Nanobody mutations at an acidic site on a PTS transporter subunit IIB

The site posed a problem of charge and water. On this PTS system transporter subunit IIB from Actinomycetes, a β-strand rich in glutamate lay beside a helix bearing more carboxylates, with a few alanine, isoleucine and methionine side chains among them. Carboxylates are strongly hydrated, and a binder that covers them has to repay the cost of displacing that water. None of the nanobodies here was made or assayed, so every structure and every effect on binding is a computed prediction.

Target sequence: MASKAEKIVAGLGGLDNIEEIEGCITRLRTEVNDPELVDEAALKAAGAHGVVKMGTAIQVVIGTDADPIAAEIEDMM

Starting nanobody: EVQLVESGGGLVQPGGSLRLSCAASGFTSDRYNMAWFRQAPGKEREGVSGINIRNGNTYYADSVKGRFTISSDNAKNTVYLQMNSLRPEDTAVYYCARTKGVRRISLAASKFPYWGKGTLVTVSS

Backbone model:
């Protein structure tokens, strides 16, 4: 089974679509290559409470487990 | 304020070695990438080597593979570039640079918002 972090990566369009990531207390702040690859419904199904898209800047609102999830994604990079 | 300070540059003979250091301050975590760039007189700045501080993954330009090694000492917030088998072509001002967050490893200068002032390396007989 894919982890929550792996599901969020898929919803962001895959690891190759993620250019940069920062973890915050409740959200992931990302830069992506192609924002059209970001699947908001998949991110919400993976447990995101919200998705904010501002061009290539994508924030995923996760809640209090955002920092551990960011760390897992950062380790993949 | 984030600050990057390079040291360890100098004059060395061909075939020699130097170790450069980049001391970083103002960081609150290990969640970023660092890289070394260099600029020779009359040339464009080029990427040399990069490291993901968190997981230790490294990357090297083809021109330095096998001769240069990037490493970090996270307890000291310091990144090193061990330069062996130096050649006259390695003569340049060497800069360290840092990304804002963790990113795909890249030696594109546009991806690095934070820069040191540089340290001169001269490889000459």

Residues are numbered sequentially along each chain, not by an antibody scheme. In the starting model, the nanobody's CDR3 loop ran along the target's strand, Glu19 to Glu22, while CDR1 and CDR2 faced the helix carrying Asp67, Ala71, Glu74 and Asp75. Each mutant was built on the best design so far and compared with it. All mutations were in the nanobody.

Mutant 1. Asn55→Arg/Val102→Arg/Arg104→Ala changed CDR2 and CDR3 together. Asn55 had hydrogen-bonded to the backbone of target Asp75. Val102 had paired its backbone with target Ile21 and rested against Glu74 and Met77. Arg104 had lain along target Leu15, Asp16, Ile18 and Glu19, making salt bridges to both acids. With these mutations, predicted binding weakened sharply. No reliable pose emerged, so the blame could not be divided, but the added positive charge had evidently not made up for disturbing three contact residues.

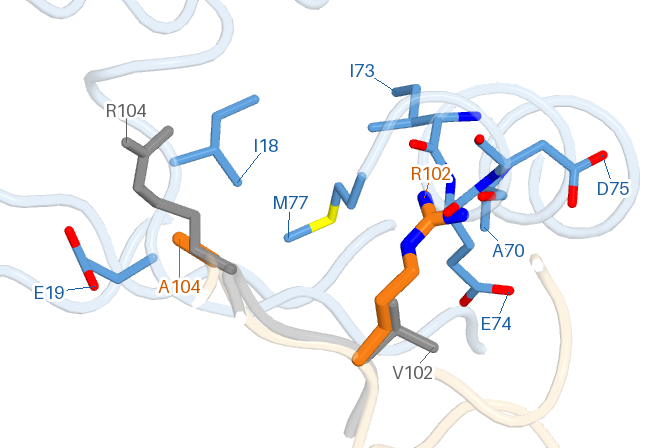
Val102→Arg and Arg104→Ala laid onto the earlier design's pose near target Ile18, Glu19, Glu74 and Met77, with old side chains gray, new ones orange and target residues blue. Dashes in these pictures mark polar contacts in a single prediction; the text counts only contacts that most of the models share.

Mutant 2. Lys100→Arg/Gly101→Tyr altered two CDR3 neighbors. Both had hydrogen-bonded through their backbones to target Glu20, and Lys100 had also leaned on Glu22. The modeling suggested that the pair greatly loosened binding relative to the starting design. The nanobody could not be placed with confidence, and the effects of the two mutations could not be separated.

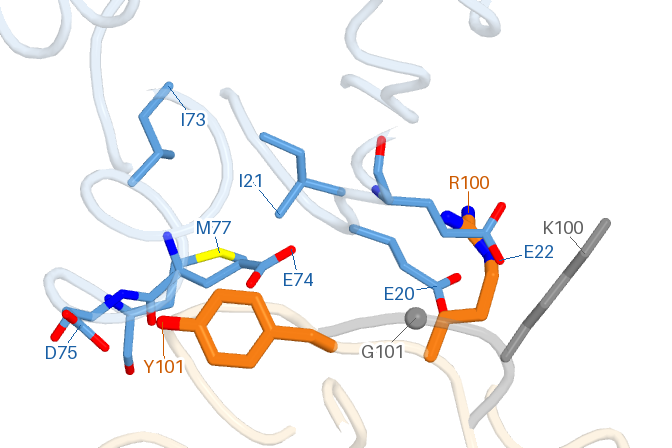
Lys100→Arg and Gly101→Tyr laid onto the earlier design's pose beside target Glu20, Ile21 and Glu22.

Mutant 3. Asn55→Trp replaced only the CDR2 residue that hydrogen-bonded to the backbone of target Asp75. This mutant's predicted grip on the target loosened. Its pose was uncertain, but a small amide probably suited the exposed backbone at the end of the helix better than a bulky indole did.

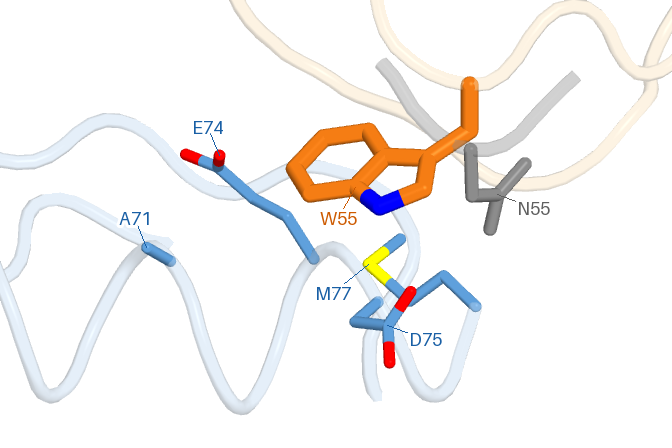
Asn55→Trp near target Ala71, Glu74, Asp75 and Met77.

Mutant 4. Arg54→Thr/Thr99→Ala shortened two side chains. Arg54, in CDR2, had lain against target Ala71 and Glu74 and formed salt bridges with Glu74 and Asp75, whereas Thr99, in CDR3, had only grazed Glu20. By prediction, this mutant might well bind less tightly than the starting design. No dependable pose was found. Losing a long cation beside the helix acids seemed the likelier cause, though neither mutation was tried alone.

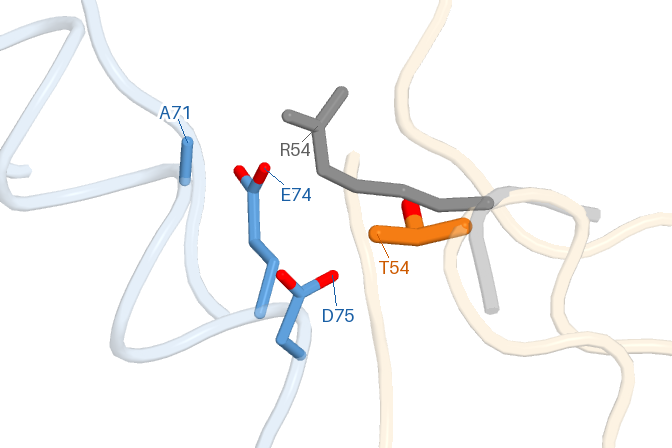
Arg54→Thr facing target Ala71, Glu74 and Asp75.

Mutant 5. Gly101→Phe put a side chain at a CDR3 position that had offered only a backbone hydrogen bond to target Glu20. With this mutation, predicted binding improved, and the mutant became the best design so far. The ring settled against target Glu20 and Glu22, whose side chains project from the same face of the strand, and probably gained by covering their methylene groups. Nanobody Lys100 lost its contacts with those glutamates, and Arg104 drew away from target Ile18. In CDR2, however, Asn52 gained a hydrogen bond to the backbone of target Glu74, and Arg54 and Asn55 closed against Asp75. The earlier failure of Lys100→Arg/Gly101→Tyr might therefore have come from the arginine or from the tyrosine hydroxyl.

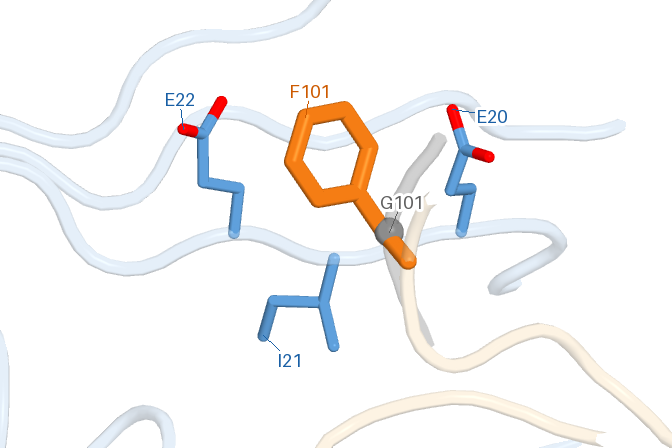
Gly101→Phe beside target Glu20, Ile21 and Glu22.

Mutant 6. Arg54→Lys/Arg103→Ile/Arg104→Lys replaced three arginines. Arg54 had touched target Ala71 and bridged to Glu74 and Asp75. In CDR3, Arg103 had bridged to target Glu19 and Glu20, while Arg104 had lain against Asp16 and held Glu19 through both backbone and charge. The modeled complex suggested that these mutations tightened binding, and all three were carried forward. Lys54 kept the Asp75 salt bridge, gave up the one to Glu74 and hydrogen-bonded to the backbone of Ala71. Ile103 rested on Glu20. Lys104 kept the hold on Glu19 and added a hydrogen bond to the Asp16 backbone, and nanobody Lys111 picked up a salt bridge to Glu19. No single mutation could be credited, but the salt bridges of Arg103 appeared dispensable in this setting.

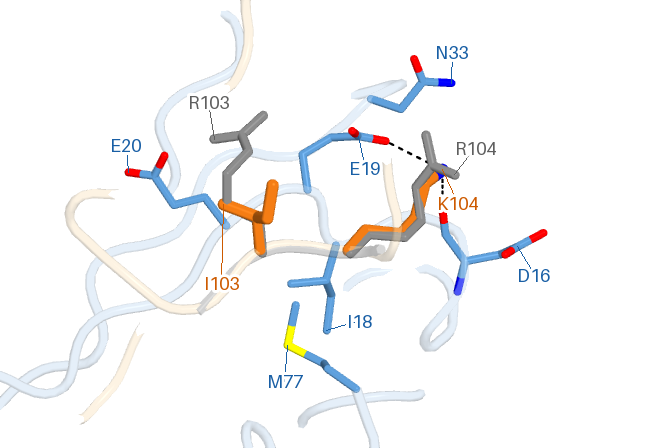
Arg103→Ile and Arg104→Lys along target Asp16, Ile18, Glu19 and Glu20.

Mutant 7. Phe101→Arg exchanged the ring lying on target Glu20 and Glu22 for a cation. The mutant's computed grip on the target loosened greatly. Arg101 did form a salt bridge with Glu22, but the packing on both glutamates was gone. On the helix side, nanobody Arg31 lost its bridge to target Asp67, and Lys54 lost contact with Ala71. An exposed ion pair was apparently a poor trade for a ring that may have helped seat the whole nanobody.

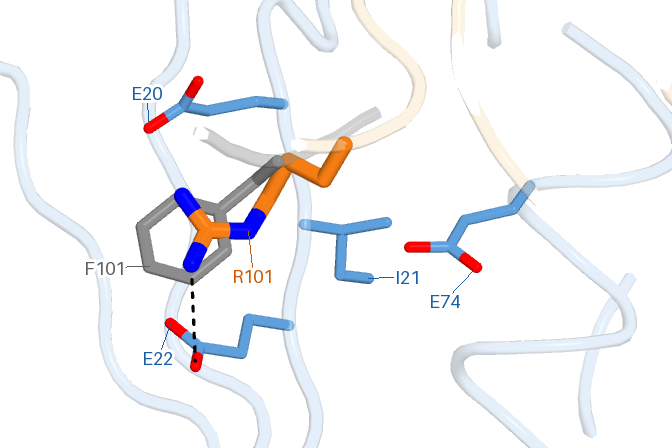
Phe101→Arg near target Glu20, Glu22 and Glu74.

Mutant 8. Asn57→His/Lys111→Arg changed a CDR2 residue that just brushed target Met77 and the CDR3 lysine that bridged to Glu19. The prediction was that this mutant might well bind less tightly than the best design so far. His57 made only glancing contact with Asp75, Met76 and Met77. Arg111 kept the salt bridge and added a hydrogen bond to the Glu19 backbone, so the contacts did not explain the loss.

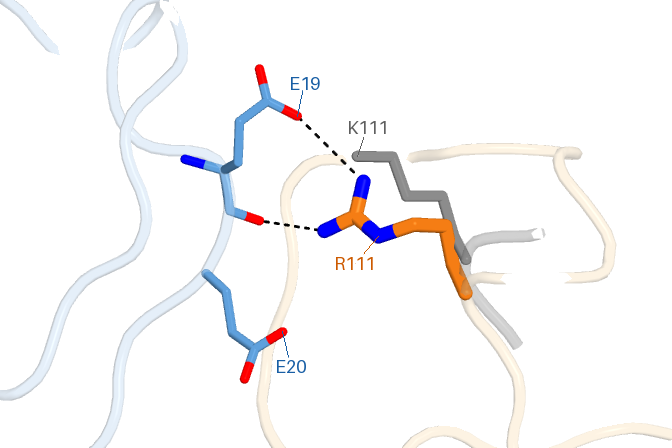
Lys111→Arg beside target Glu19 and Glu20.

Mutant 9. Asn52→Met/Lys54→Val/Phe101→Lys reached both halves of the site. Asn52 had hydrogen-bonded to the backbone of target Glu74, Lys54 had engaged Ala71, Glu74 and Asp75, and Phe101 had covered Glu20 and Glu22. With these mutations, predicted binding fell steeply. Met52 rested on Met77 and Val54 on Glu74, neither retaining a polar bond, while Lys101 bridged to both strand glutamates. Nanobody Arg31 traded target Asp67 for Asp75, Lys104 eased off Asp16, and Val102 lost its backbone pairing with Ile21. The new salt bridges evidently could not offset this disruption, whichever mutation caused it.

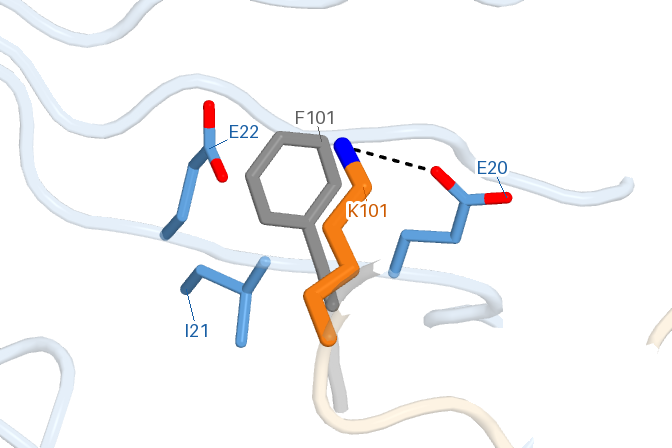
Phe101→Lys beside target Glu20, Ile21 and Glu22.

Mutant 10. Val102→Asn made a CDR3 side chain polar with little change in size. The valine had sat against target Glu74 and Met77 while its backbone paired with Ile21. The modeling suggested that the mutation severely loosened binding compared with the best design so far. No trustworthy pose remained. Valine probably filled a nonpolar spot between strand and helix, where an amide would shed water without finding partners, and its β-branching may also have favored the extended backbone needed for pairing.

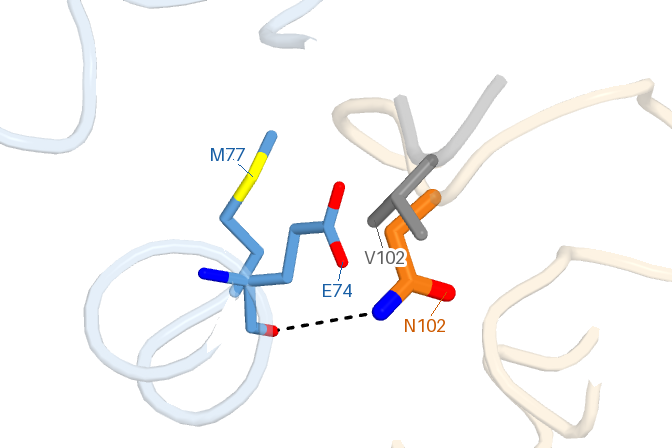
Val102→Asn near target Glu74 and Met77.

Mutant 11. Ile105→Arg/Lys111→Arg placed two arginines in CDR3. Ile105 had scarcely reached target Met77, and Lys111 had formed a salt bridge with Glu19. The predicted grip of this mutant loosened greatly. With no convincing pose, there were no contacts to explain why, though this was the second unfavorable mutant to contain Lys111→Arg.

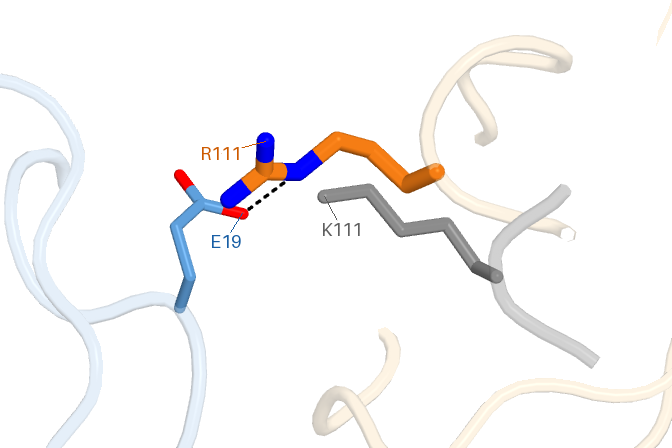
Lys111→Arg near target Glu19.

Mutant 12. Asn57→His/Ile105→Arg combined mutations at two positions that had each only skimmed target Met77. By prediction, this mutant might well bind more tightly than the best design so far, and it took that design's place. His57 still only skimmed Met77, and Arg105 had no lasting contact with the target. However, nanobody Asn52 and Asn55 both gained hydrogen bonds to the Met77 backbone, while Lys104 lost its packing on Asp16. The benefit was probably indirect, through the seating of CDR2 or added positive charge near an acidic surface. Since each mutation had fared poorly when paired with Lys111→Arg, that mutation became the likely culprit in mutants 8 and 11, although it was never tried alone.

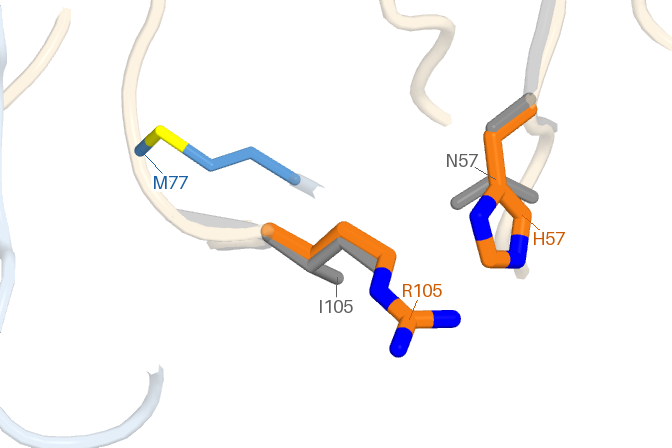
Asn57→His and Ile105→Arg near target Met77.

Mutant 13. Asn52→Gly/Asn55→Leu replaced both CDR2 amides that bonded to the target's backbone, Asn52 at Glu74 and Met77, and Asn55 at Asp75 and Met77. With these mutations, predicted binding weakened drastically. The model gave no settled pose. Carbonyls at the end of a helix lack partners within it, and neither glycine nor leucine has a side-chain donor to offer them, which plausibly accounted for the loss.

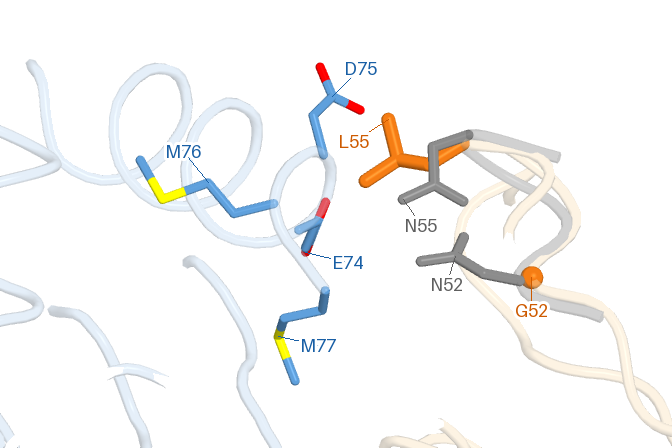
Asn52→Gly and Asn55→Leu laid onto the earlier design's pose beside target Glu74, Asp75, Met76 and Met77.

Mutant 14. Phe101→Trp enlarged the ring resting on target Glu20 and Glu22. The modeled complex suggested that this loosened binding relative to the best design so far, and phenylalanine was retained. Trp101 lay against both glutamates and even added a hydrogen bond to Glu20, so the contacts gave no clear reason. The smaller, wholly nonpolar ring may simply have fitted better.

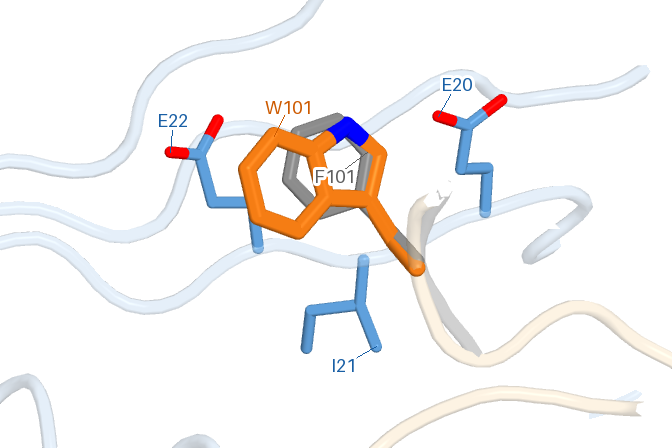
Phe101→Trp beside target Glu20, Ile21 and Glu22.

Mutant 15. His57→Tyr changed the CDR2 residue that lightly touched target Met77. The mutant's predicted grip loosened greatly. Tyr57 found no stable partner on the target, while nanobody Arg31 gained contact with Ala71 and Arg105 hydrogen-bonded to the Met77 backbone. These small shifts did not account for so large a loss, and position 57 may have mattered mainly to the shape of its own loop.

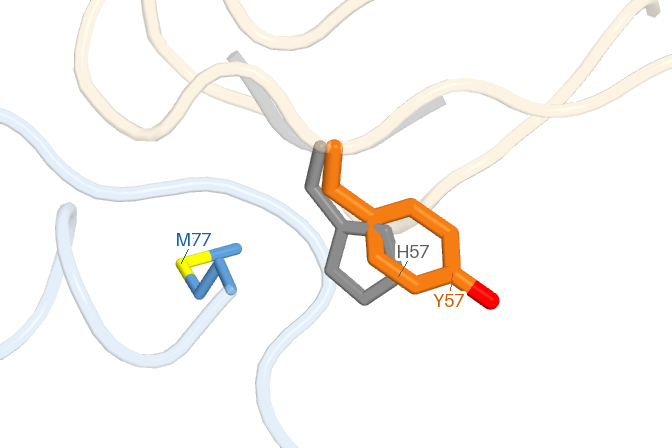
His57→Tyr near target Met77.

Mutant 16. Asn52→Glu put a carboxylate in place of the CDR2 amide that hydrogen-bonded to the backbone of target Glu74 and Met77. In the prediction, this single mutant might well bind far less tightly than the best design so far. Glu52 hardly reached either residue. Nanobody Arg31 lost its bridge to Asp67 and Lys54 let go of Ala71, despite new contacts from Arg31 to Ala71 and from Arg105 to the Met77 backbone. A carboxylate cannot donate hydrogen bonds to carbonyls, and it was probably also repelled by the acidic helix.

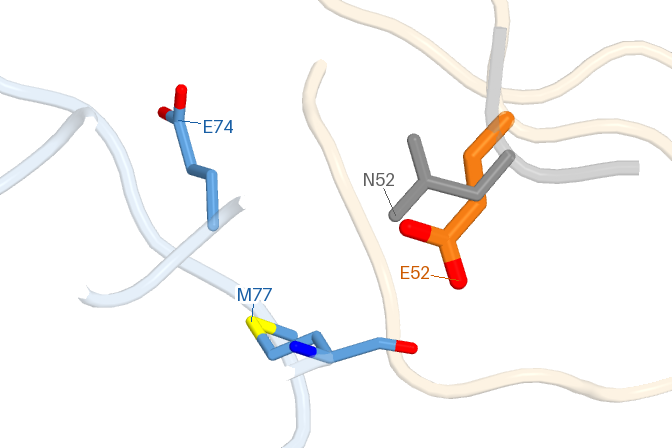
Asn52→Glu near target Glu74 and Met77.

The best design overall was mutant 12, carrying Arg54→Lys/Asn57→His/Gly101→Phe/Arg103→Ile/Arg104→Lys/Ile105→Arg. It was predicted to bind far better than the starting nanobody, and its interface was modeled with confidence.

Final nanobody: EVQLVESGGGLVQPGGSLRLSCAASGFTSDRYNMAWFRQAPGKEREGVSGINIKNGHTYYADSVKGRFTISSDNAKNTVYLQMNSLRPEDTAVYYCARTKFVIKRSLAASKFPYWGKGTLVTVSS

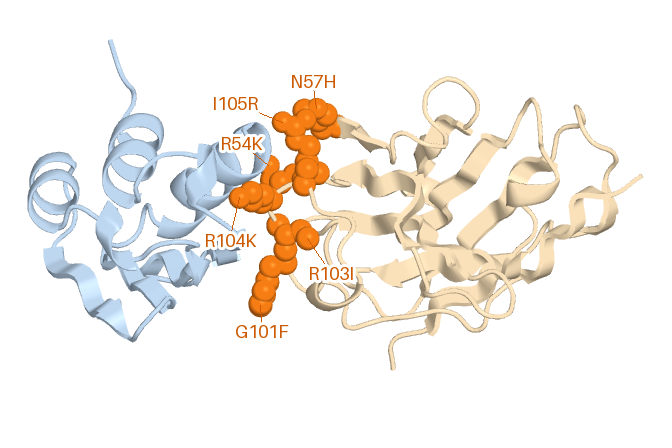
The whole final complex, with the target pale blue, the nanobody pale orange and the side chains that differ from the start shown as orange spheres.

Along the target's strand, the predictions favored nonpolar side chains on a backbone paired with the target's own. Nanobody Phe101 covered Glu20 and Glu22, Ile103 rested on Glu20, and Val102 bonded to the Ile21 backbone while fitting against Glu74 and Met77. At the end of the helix, they favored small hydrogen-bond donors, Asn52 and Asn55, facing the backbone of target Glu74, Asp75 and Met77. Long cations belonged around these contacts, with nanobody Lys54 at target Asp75, Lys104 and Lys111 at Glu19, and Arg31, which was never mutated, at Asp67 and Glu74. His57 and Arg105 were favored as a pair despite making little direct contact.

The predictions argued against a cation or a larger ring at nanobody position 101, a polar side chain at 102, an acid at 52, tryptophan at 55 and tyrosine at 57. Less certainly, because these came only in combinations, they disfavored nonpolar residues at 52, short uncharged ones at 54 and arginine at 111. Acidic as this target was, the models did not reward extra salt bridges that came at the expense of packing and backbone hydrogen bonds.